# Tracing a nanobody interface on an OmpA family protein

The target was an OmpA family protein from Rhodocyclales, possibly a single domain of it. Its binding site combined a hydrophobic patch with charged and polar side chains, mostly from helices and loops.

Target sequence: MKLVQRCGIAATVLLLAACGQAPVRTTGQADAVSPVAQEEKALPPVADKPSEAQIMAQVNLDNSVFFPAGGTELDAASLKRLAALAERLKAMEEGIVTLHGYTDHLGSPSYNLAIAEQRVNAVATALRRNGIAATQIRRNAVGSERVPAACRSVQCRRLMRRVELVFGE

Starting binder, a 119-residue nanobody: QLQLVETGGGLVKPGGSLRLSCVVSGFSIDDYGMAWVRQAPGKELEWVSSILEYIGASYYEDSVKGRFTISTDNAKNTLYLQMSSLKPEDTAVYYCARNVSFRLNYYYWGQGTQVTVSS

All structures and binding effects described here were computed predictions, not laboratory measurements. Numbering runs sequentially along each chain rather than following an antibody scheme.

Initially, the binder's Leu52, Tyr54, Ile55 and Tyr59, in the second complementarity-determining region (CDR2), joined Phe102 of CDR3 in covering target Met56, Leu61 and Phe66. Binder Asp31 and Arg98 formed salt bridges with target Lys80 and Asp62, respectively. Each variant was built from, and compared with, the running best.

## Variant 1

Changing tyrosine 59 to histidine, leucine 104 to tyrosine and tyrosine 106 to arginine was predicted to be strongly deleterious. Tyr59 had rested on target Met56 and Gln155, and Leu104 on target Glu40, Leu43 and Ala57, while Tyr106 had no stable partner. The variant could not be placed reliably, leaving the cause unknown. The starting design remained the running best.

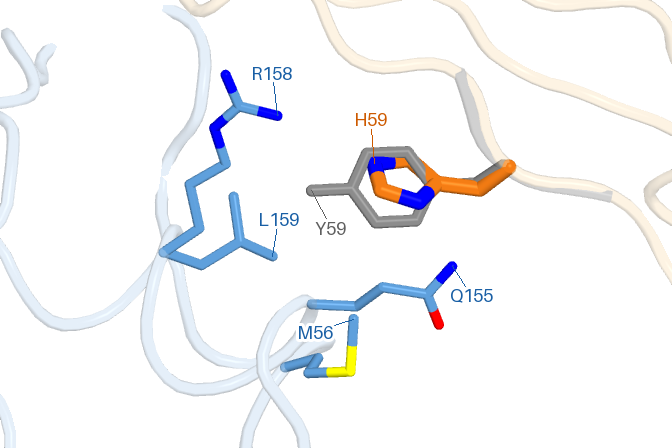
Tyrosine 59 to histidine, overlaid on the earlier pose, with the old side chain gray, the new one orange and target Met56, Gln155, Arg158 and Leu159 blue. Only one of the repeated predictions is pictured each time, with dashes for its possible hydrogen bonds; the text goes by what most predictions agree on, which may be fewer bonds.

## Variant 2

With glycine 33 to alanine, serine 101 to arginine and arginine 103 to methionine, the modelled interface improved. In CDR1, Ala33 gained contact with target Leu61. In CDR3, Arg101 lay along target Leu43 and Asn60, exchanging serine's hydrogen bond to the target backbone at Ala57 for one at Gln58. Met103 settled against target Ala53, which arginine had only grazed. Added packing plausibly helped, though no substitution was isolated. All three were carried forward.

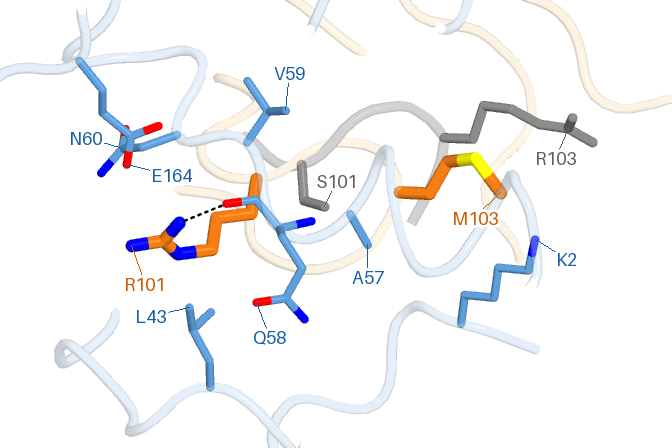
Serine 101 to arginine and arginine 103 to methionine, with target Leu43, Ala57, Gln58 and Asn60.

## Variant 3

Tyrosine 54 to lysine, arginine 98 to histidine and tyrosine 106 to tryptophan produced a far poorer predicted binder, which was discarded. No dependable pose emerged. Tyr106 had only brushed target Gln38, so likelier costs were Tyr54's packing against target Phe66 and Arg81, and Arg98's salt bridge, which a short, mostly uncharged histidine would struggle to replace.

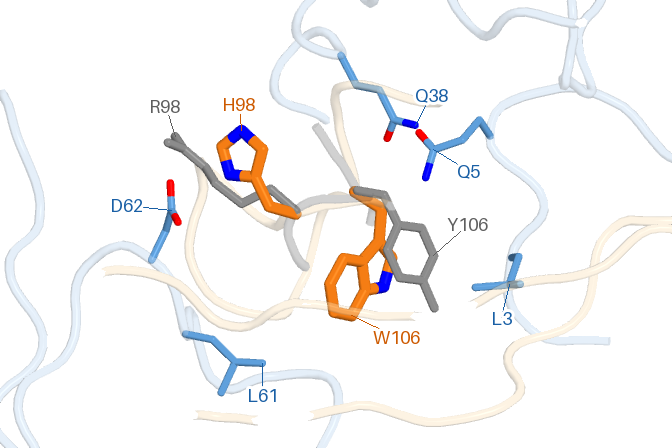
Tyrosine 106 to tryptophan and arginine 98 to histidine, overlaid on the earlier pose beside target Gln38, Leu61 and Asp62.

## Variant 4

The predicted effect of leucine 52 to alanine with tyrosine 107 to leucine was negative. Ala52 no longer reached target Leu61. In CDR3, Leu107 lost tyrosine's hydrogen bond to target Glu40 and most of its contact with target Gln38. A new backbone hydrogen bond between binder Val100 and target Asp62 apparently could not offset the smaller side chains, and neither was kept.

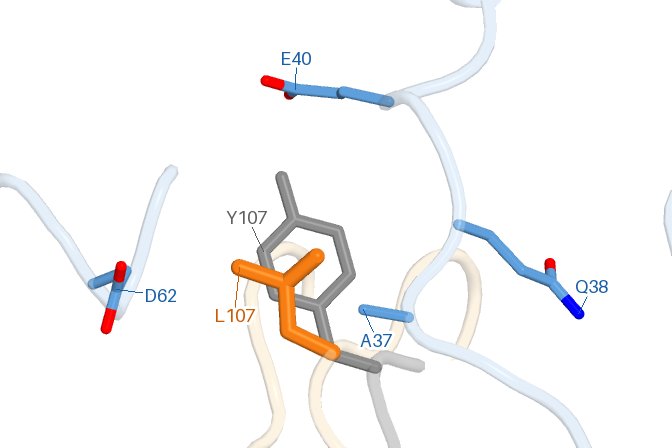
Tyrosine 107 to leucine, with target Ala37, Gln38, Glu40 and Asp62.

## Variant 5

Combining serine 28 to leucine, isoleucine 55 to tryptophan, phenylalanine 102 to aspartate and tyrosine 106 to leucine gave a variant predicted to bind far worse. It lacked a credible pose and was dropped. Ser28 and Tyr106 had been peripheral, whereas Ile55 had sat against target Phe66 and Arg158, and Phe102 against target Met56, Leu61 and Leu159. Crowding by tryptophan or burial of aspartate's charge could have been responsible.

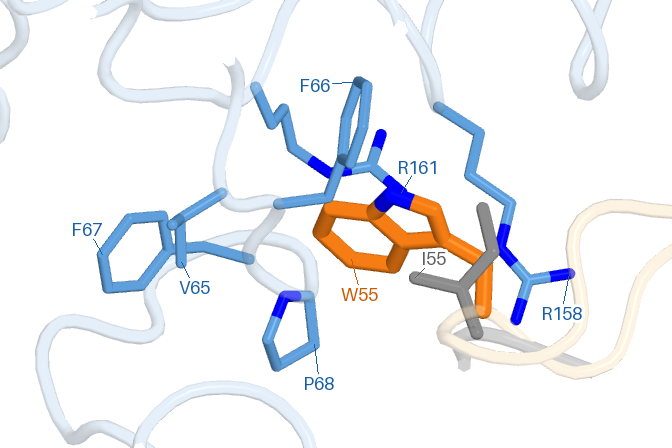
Isoleucine 55 to tryptophan, overlaid on the earlier pose near target Phe66 and Arg158.

## Variant 6

On its own, tyrosine 54 to phenylalanine was predicted to be neutral. The ring still met target Phe66 but lost its contact with target Arg81 and its hydrogen bond to the backbone of target Leu61. Other contacts came and went as the pose moved. The hydroxyl therefore seemed dispensable, although the running best stayed unchanged.

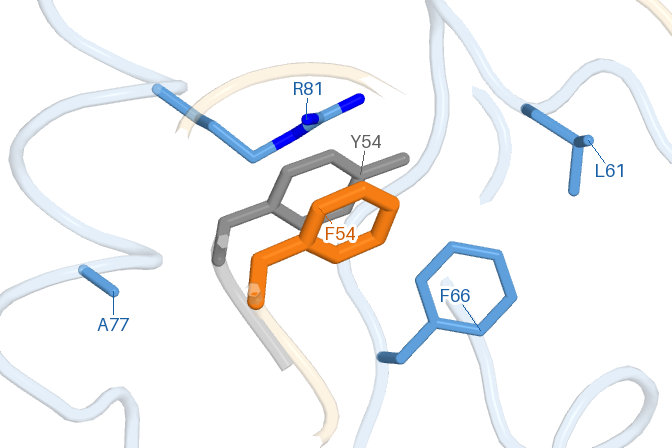
Tyrosine 54 to phenylalanine, with target Leu61, Phe66, Ala77 and Arg81.

## Variant 7

Changing phenylalanine 102 to leucine was predicted to be beneficial, and this became the running best. Leu102 retained contact with target Met56 and Leu61 but not Leu159, and a salt bridge from binder Asp30 to target Lys80 also disappeared. Such losses do not explain the gain; perhaps a smaller hydrophobic side chain fitted the patch more comfortably.

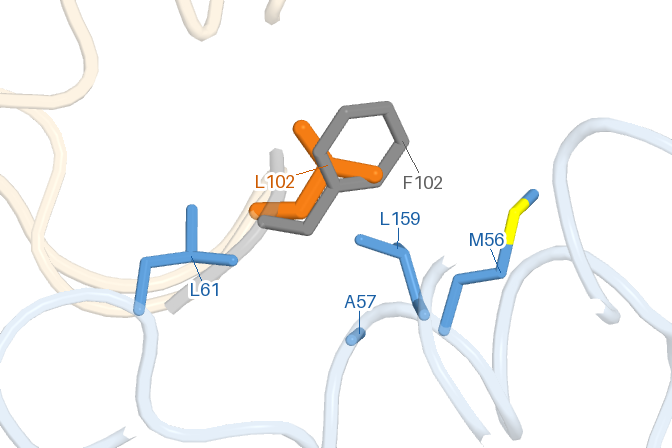
Phenylalanine 102 to leucine, with target Met56, Ala57, Leu61 and Leu159.

## Variant 8

With leucine 104 to phenylalanine and tyrosine 106 to arginine, the modelled interface deteriorated sharply. Phe104 touched target Pro44 and Ala57 just as leucine had, and Arg106 gained contact with target Glu40. The binder shifted, but these CDR3 contacts offered no clear reason for the decline. Both substitutions were left behind.

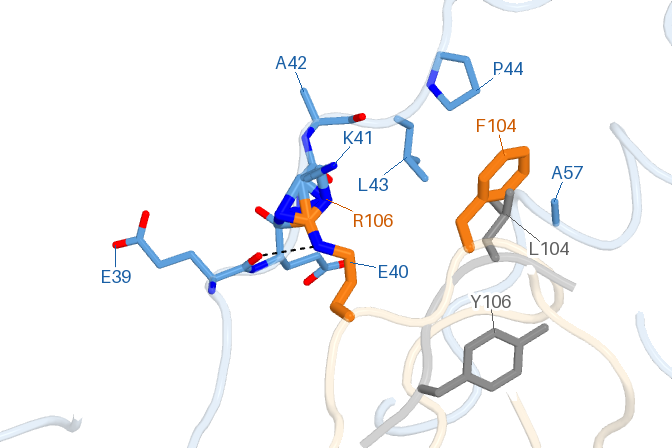
Leucine 104 to phenylalanine and tyrosine 106 to arginine, with target Glu40, Pro44 and Ala57.

## Variant 9

Tyrosine 59 to tryptophan made a poorer predicted binder and was not retained. Tryptophan preserved the packing against target Met56, Gln155 and Leu159 but lacked tyrosine's hydrogen bond to the Gln155 backbone. Binder Leu52 and Tyr54 also lost interactions with target Leu61. The larger ring may thus have both removed a polar anchor and displaced CDR2.

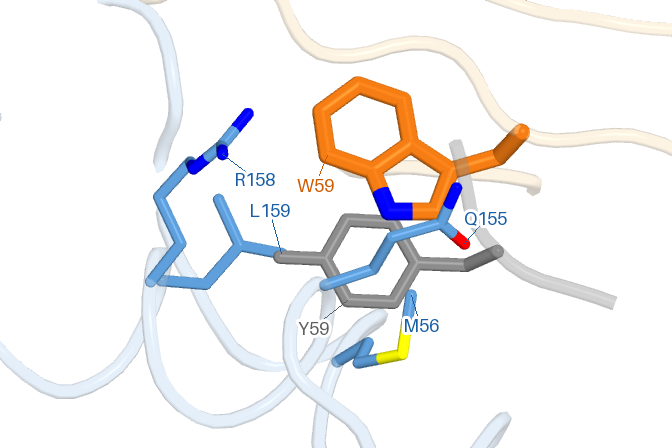
Tyrosine 59 to tryptophan, with target Met56, Gln155, Arg158 and Leu159.

## Variant 10

Together, alanine 33 to leucine, leucine 52 to glutamate and tyrosine 59 to lysine had a strongly negative predicted effect and were rejected. Ala33 and Leu52 had both touched target Leu61, while Tyr59 had covered target Met56 and Leu159. Extra bulk or charge probably suited these nonpolar surfaces poorly, but the pose was too uncertain to tell.

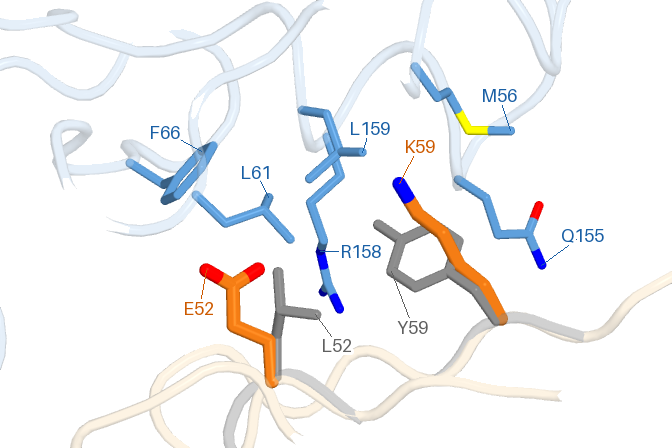
Tyrosine 59 to lysine and leucine 52 to glutamate, overlaid on the earlier pose near target Met56, Leu61, Phe66 and Gln155.

## Variant 11

Combining serine 28 to threonine, tyrosine 54 to phenylalanine, leucine 104 to valine and asparagine 105 to glutamate gave a variant predicted to bind better. Thr28 skimmed target Lys80, and Phe54 lay against target Phe66 and Arg81 without tyrosine's hydrogen bond. Val104 kept target Ala57 but lost Pro44, while Glu105 sat near the like-charged target Glu40, normally an unfavorable arrangement. The contacts left the gain unexplained. All four entered the running best.

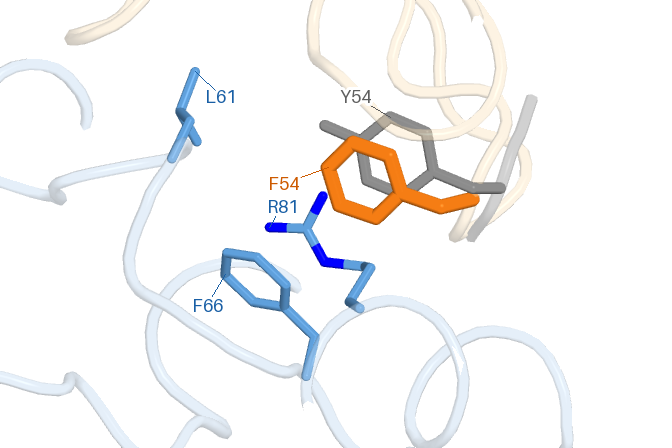
Tyrosine 54 to phenylalanine, with target Leu61, Phe66 and Arg81.

## Variant 12

Isoleucine 55 to glutamine with glutamate 105 to aspartate was predicted to be highly deleterious. Gln55 still met target Phe66 and Arg158 and hydrogen-bonded to the latter's backbone, while Asp105 scarcely reached target Glu40 and Lys41. However, binder Ala57 left target Arg158, and binder Tyr59 lost its bond to target Gln155. A polar amide on the hydrophobic patch may have unsettled CDR2. The pair was discarded.

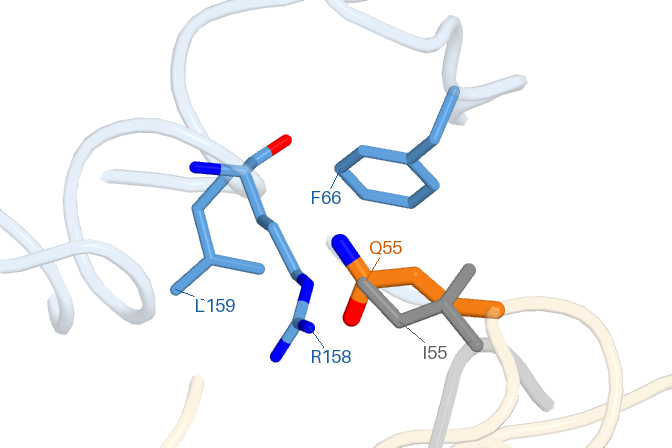
Isoleucine 55 to glutamine, with target Phe66, Arg158 and Leu159.

## Variant 13

The predicted effect of glutamate 53 to glycine with tyrosine 106 to phenylalanine was positive, and both were carried forward. Position 53 had no consistent partner before or after, and Phe106 lost tyrosine's contact with target Met1. Binder Ile55, however, gained a backbone hydrogen bond to target Arg158. Glycine's flexibility might have let CDR2 adjust, but neither substitution was tested alone.

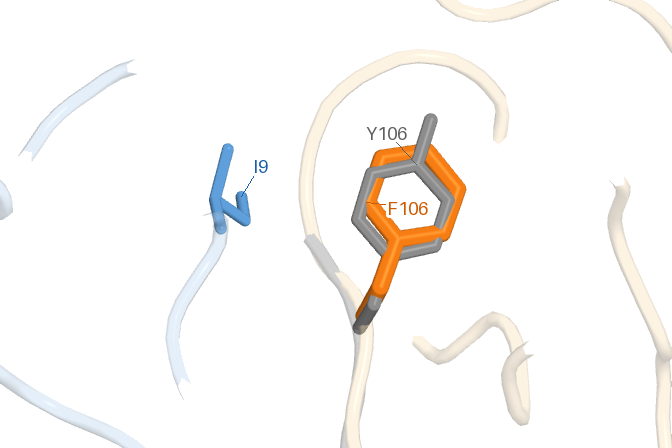
Tyrosine 106 to phenylalanine near target Ile9, with the old binder overlaid on the new pose.

## Variant 14

After glycine 56 to tyrosine, tyrosine 59 to histidine and tyrosine 107 to glutamine, the modelled interface deteriorated greatly. Position 56 still only grazed target Arg158. His59 touched target Gln155 but lost the hydrogen bond there, along with contact with target Met56 and Leu159. Gln107 gave up tyrosine's packing against target Arg6. Losing either tyrosine could have mattered, and the running best stood.

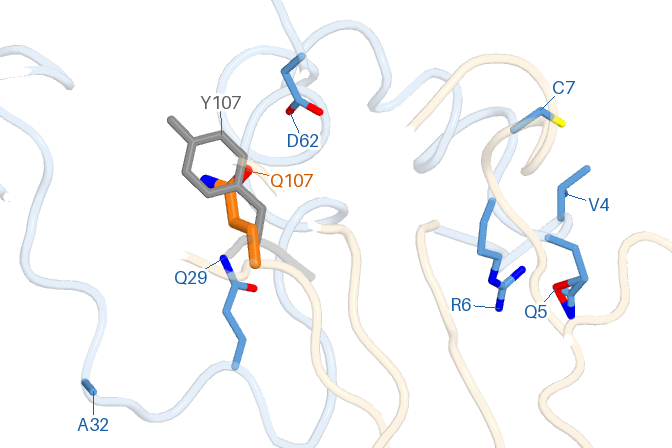
Tyrosine 107 to glutamine, with target Arg6, Gln29 and Asp62.

## Variant 15

Phenylalanine 54 to tyrosine, valine 104 to leucine, phenylalanine 106 to tyrosine and tyrosine 107 to aspartate yielded a much poorer predicted binder, which was set aside. Tyr54 regained its bond to the backbone of target Leu61, and contacts at 104 and 106 were unchanged. Asp107 lost touch with target Arg6, and binder Arg98's salt bridge to target Asp62 broke. Because the other substitutions restored earlier residues, aspartate was the likeliest cause, though unproven.

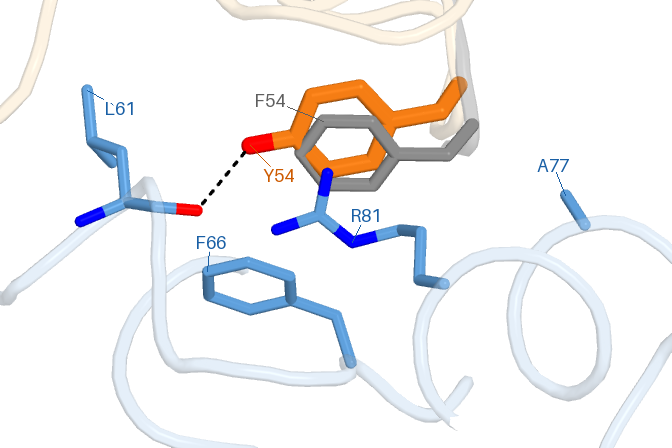
Phenylalanine 54 to tyrosine, with target Leu61, Phe66, Ala77 and Arg81.

## The overall design and its lessons

Variant 13 was the overall best, with a confidently modelled interface, and was predicted to bind far better than the starting design.

Final sequence: QLQLVETGGGLVKPGGSLRLSCVVSGFTIDDYAMAWVRQAPGKELEWVSSILGFIGASYYEDSVKGRFTISTDNAKNTLYLQMSSLKPEDTAVYYCARNVRLMVEFYYWGQGTQVTVSS

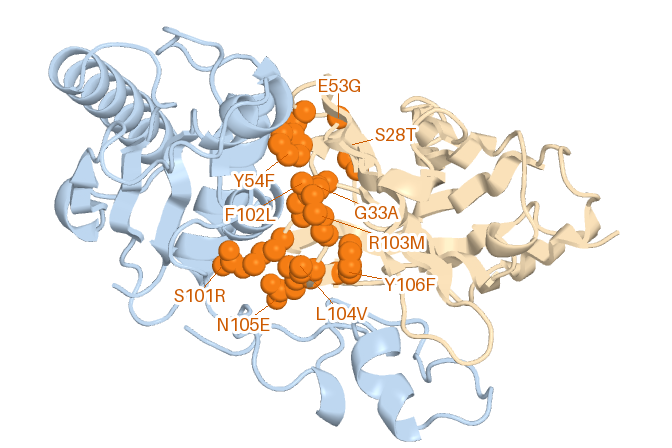
The final complex, with the target pale blue, the binder pale orange and side chains that differ from the start as orange spheres.

The predictions favored modestly sized nonpolar side chains over the target's hydrophobic surface: binder Ala33 and Leu52 on target Leu61, Ile55 on target Phe66, Leu102 on target Met56, and Met103 and Val104 on target Ala53 and Ala57. They also favored an aromatic ring at binder position 54, with or without a hydroxyl, and tyrosines at 59 and 107. The preferences at 59 and 102, and the tolerance at 54, had the firmest support because they came from single substitutions.

Around this core, the favored design kept salt bridges from binder Asp31 and Arg98 to target Lys80 and Asp62, and hydrogen bonds from binder Tyr59, Val100 and Arg101 to the target backbone. Mostly on the evidence of combined substitutions, the predictions argued against charged or polar replacements at binder positions 52, 54, 55 and 102, larger rings at 55 and 59, aromatics at 104, arginine at 106, and shortening Leu52, Arg98 or Tyr107.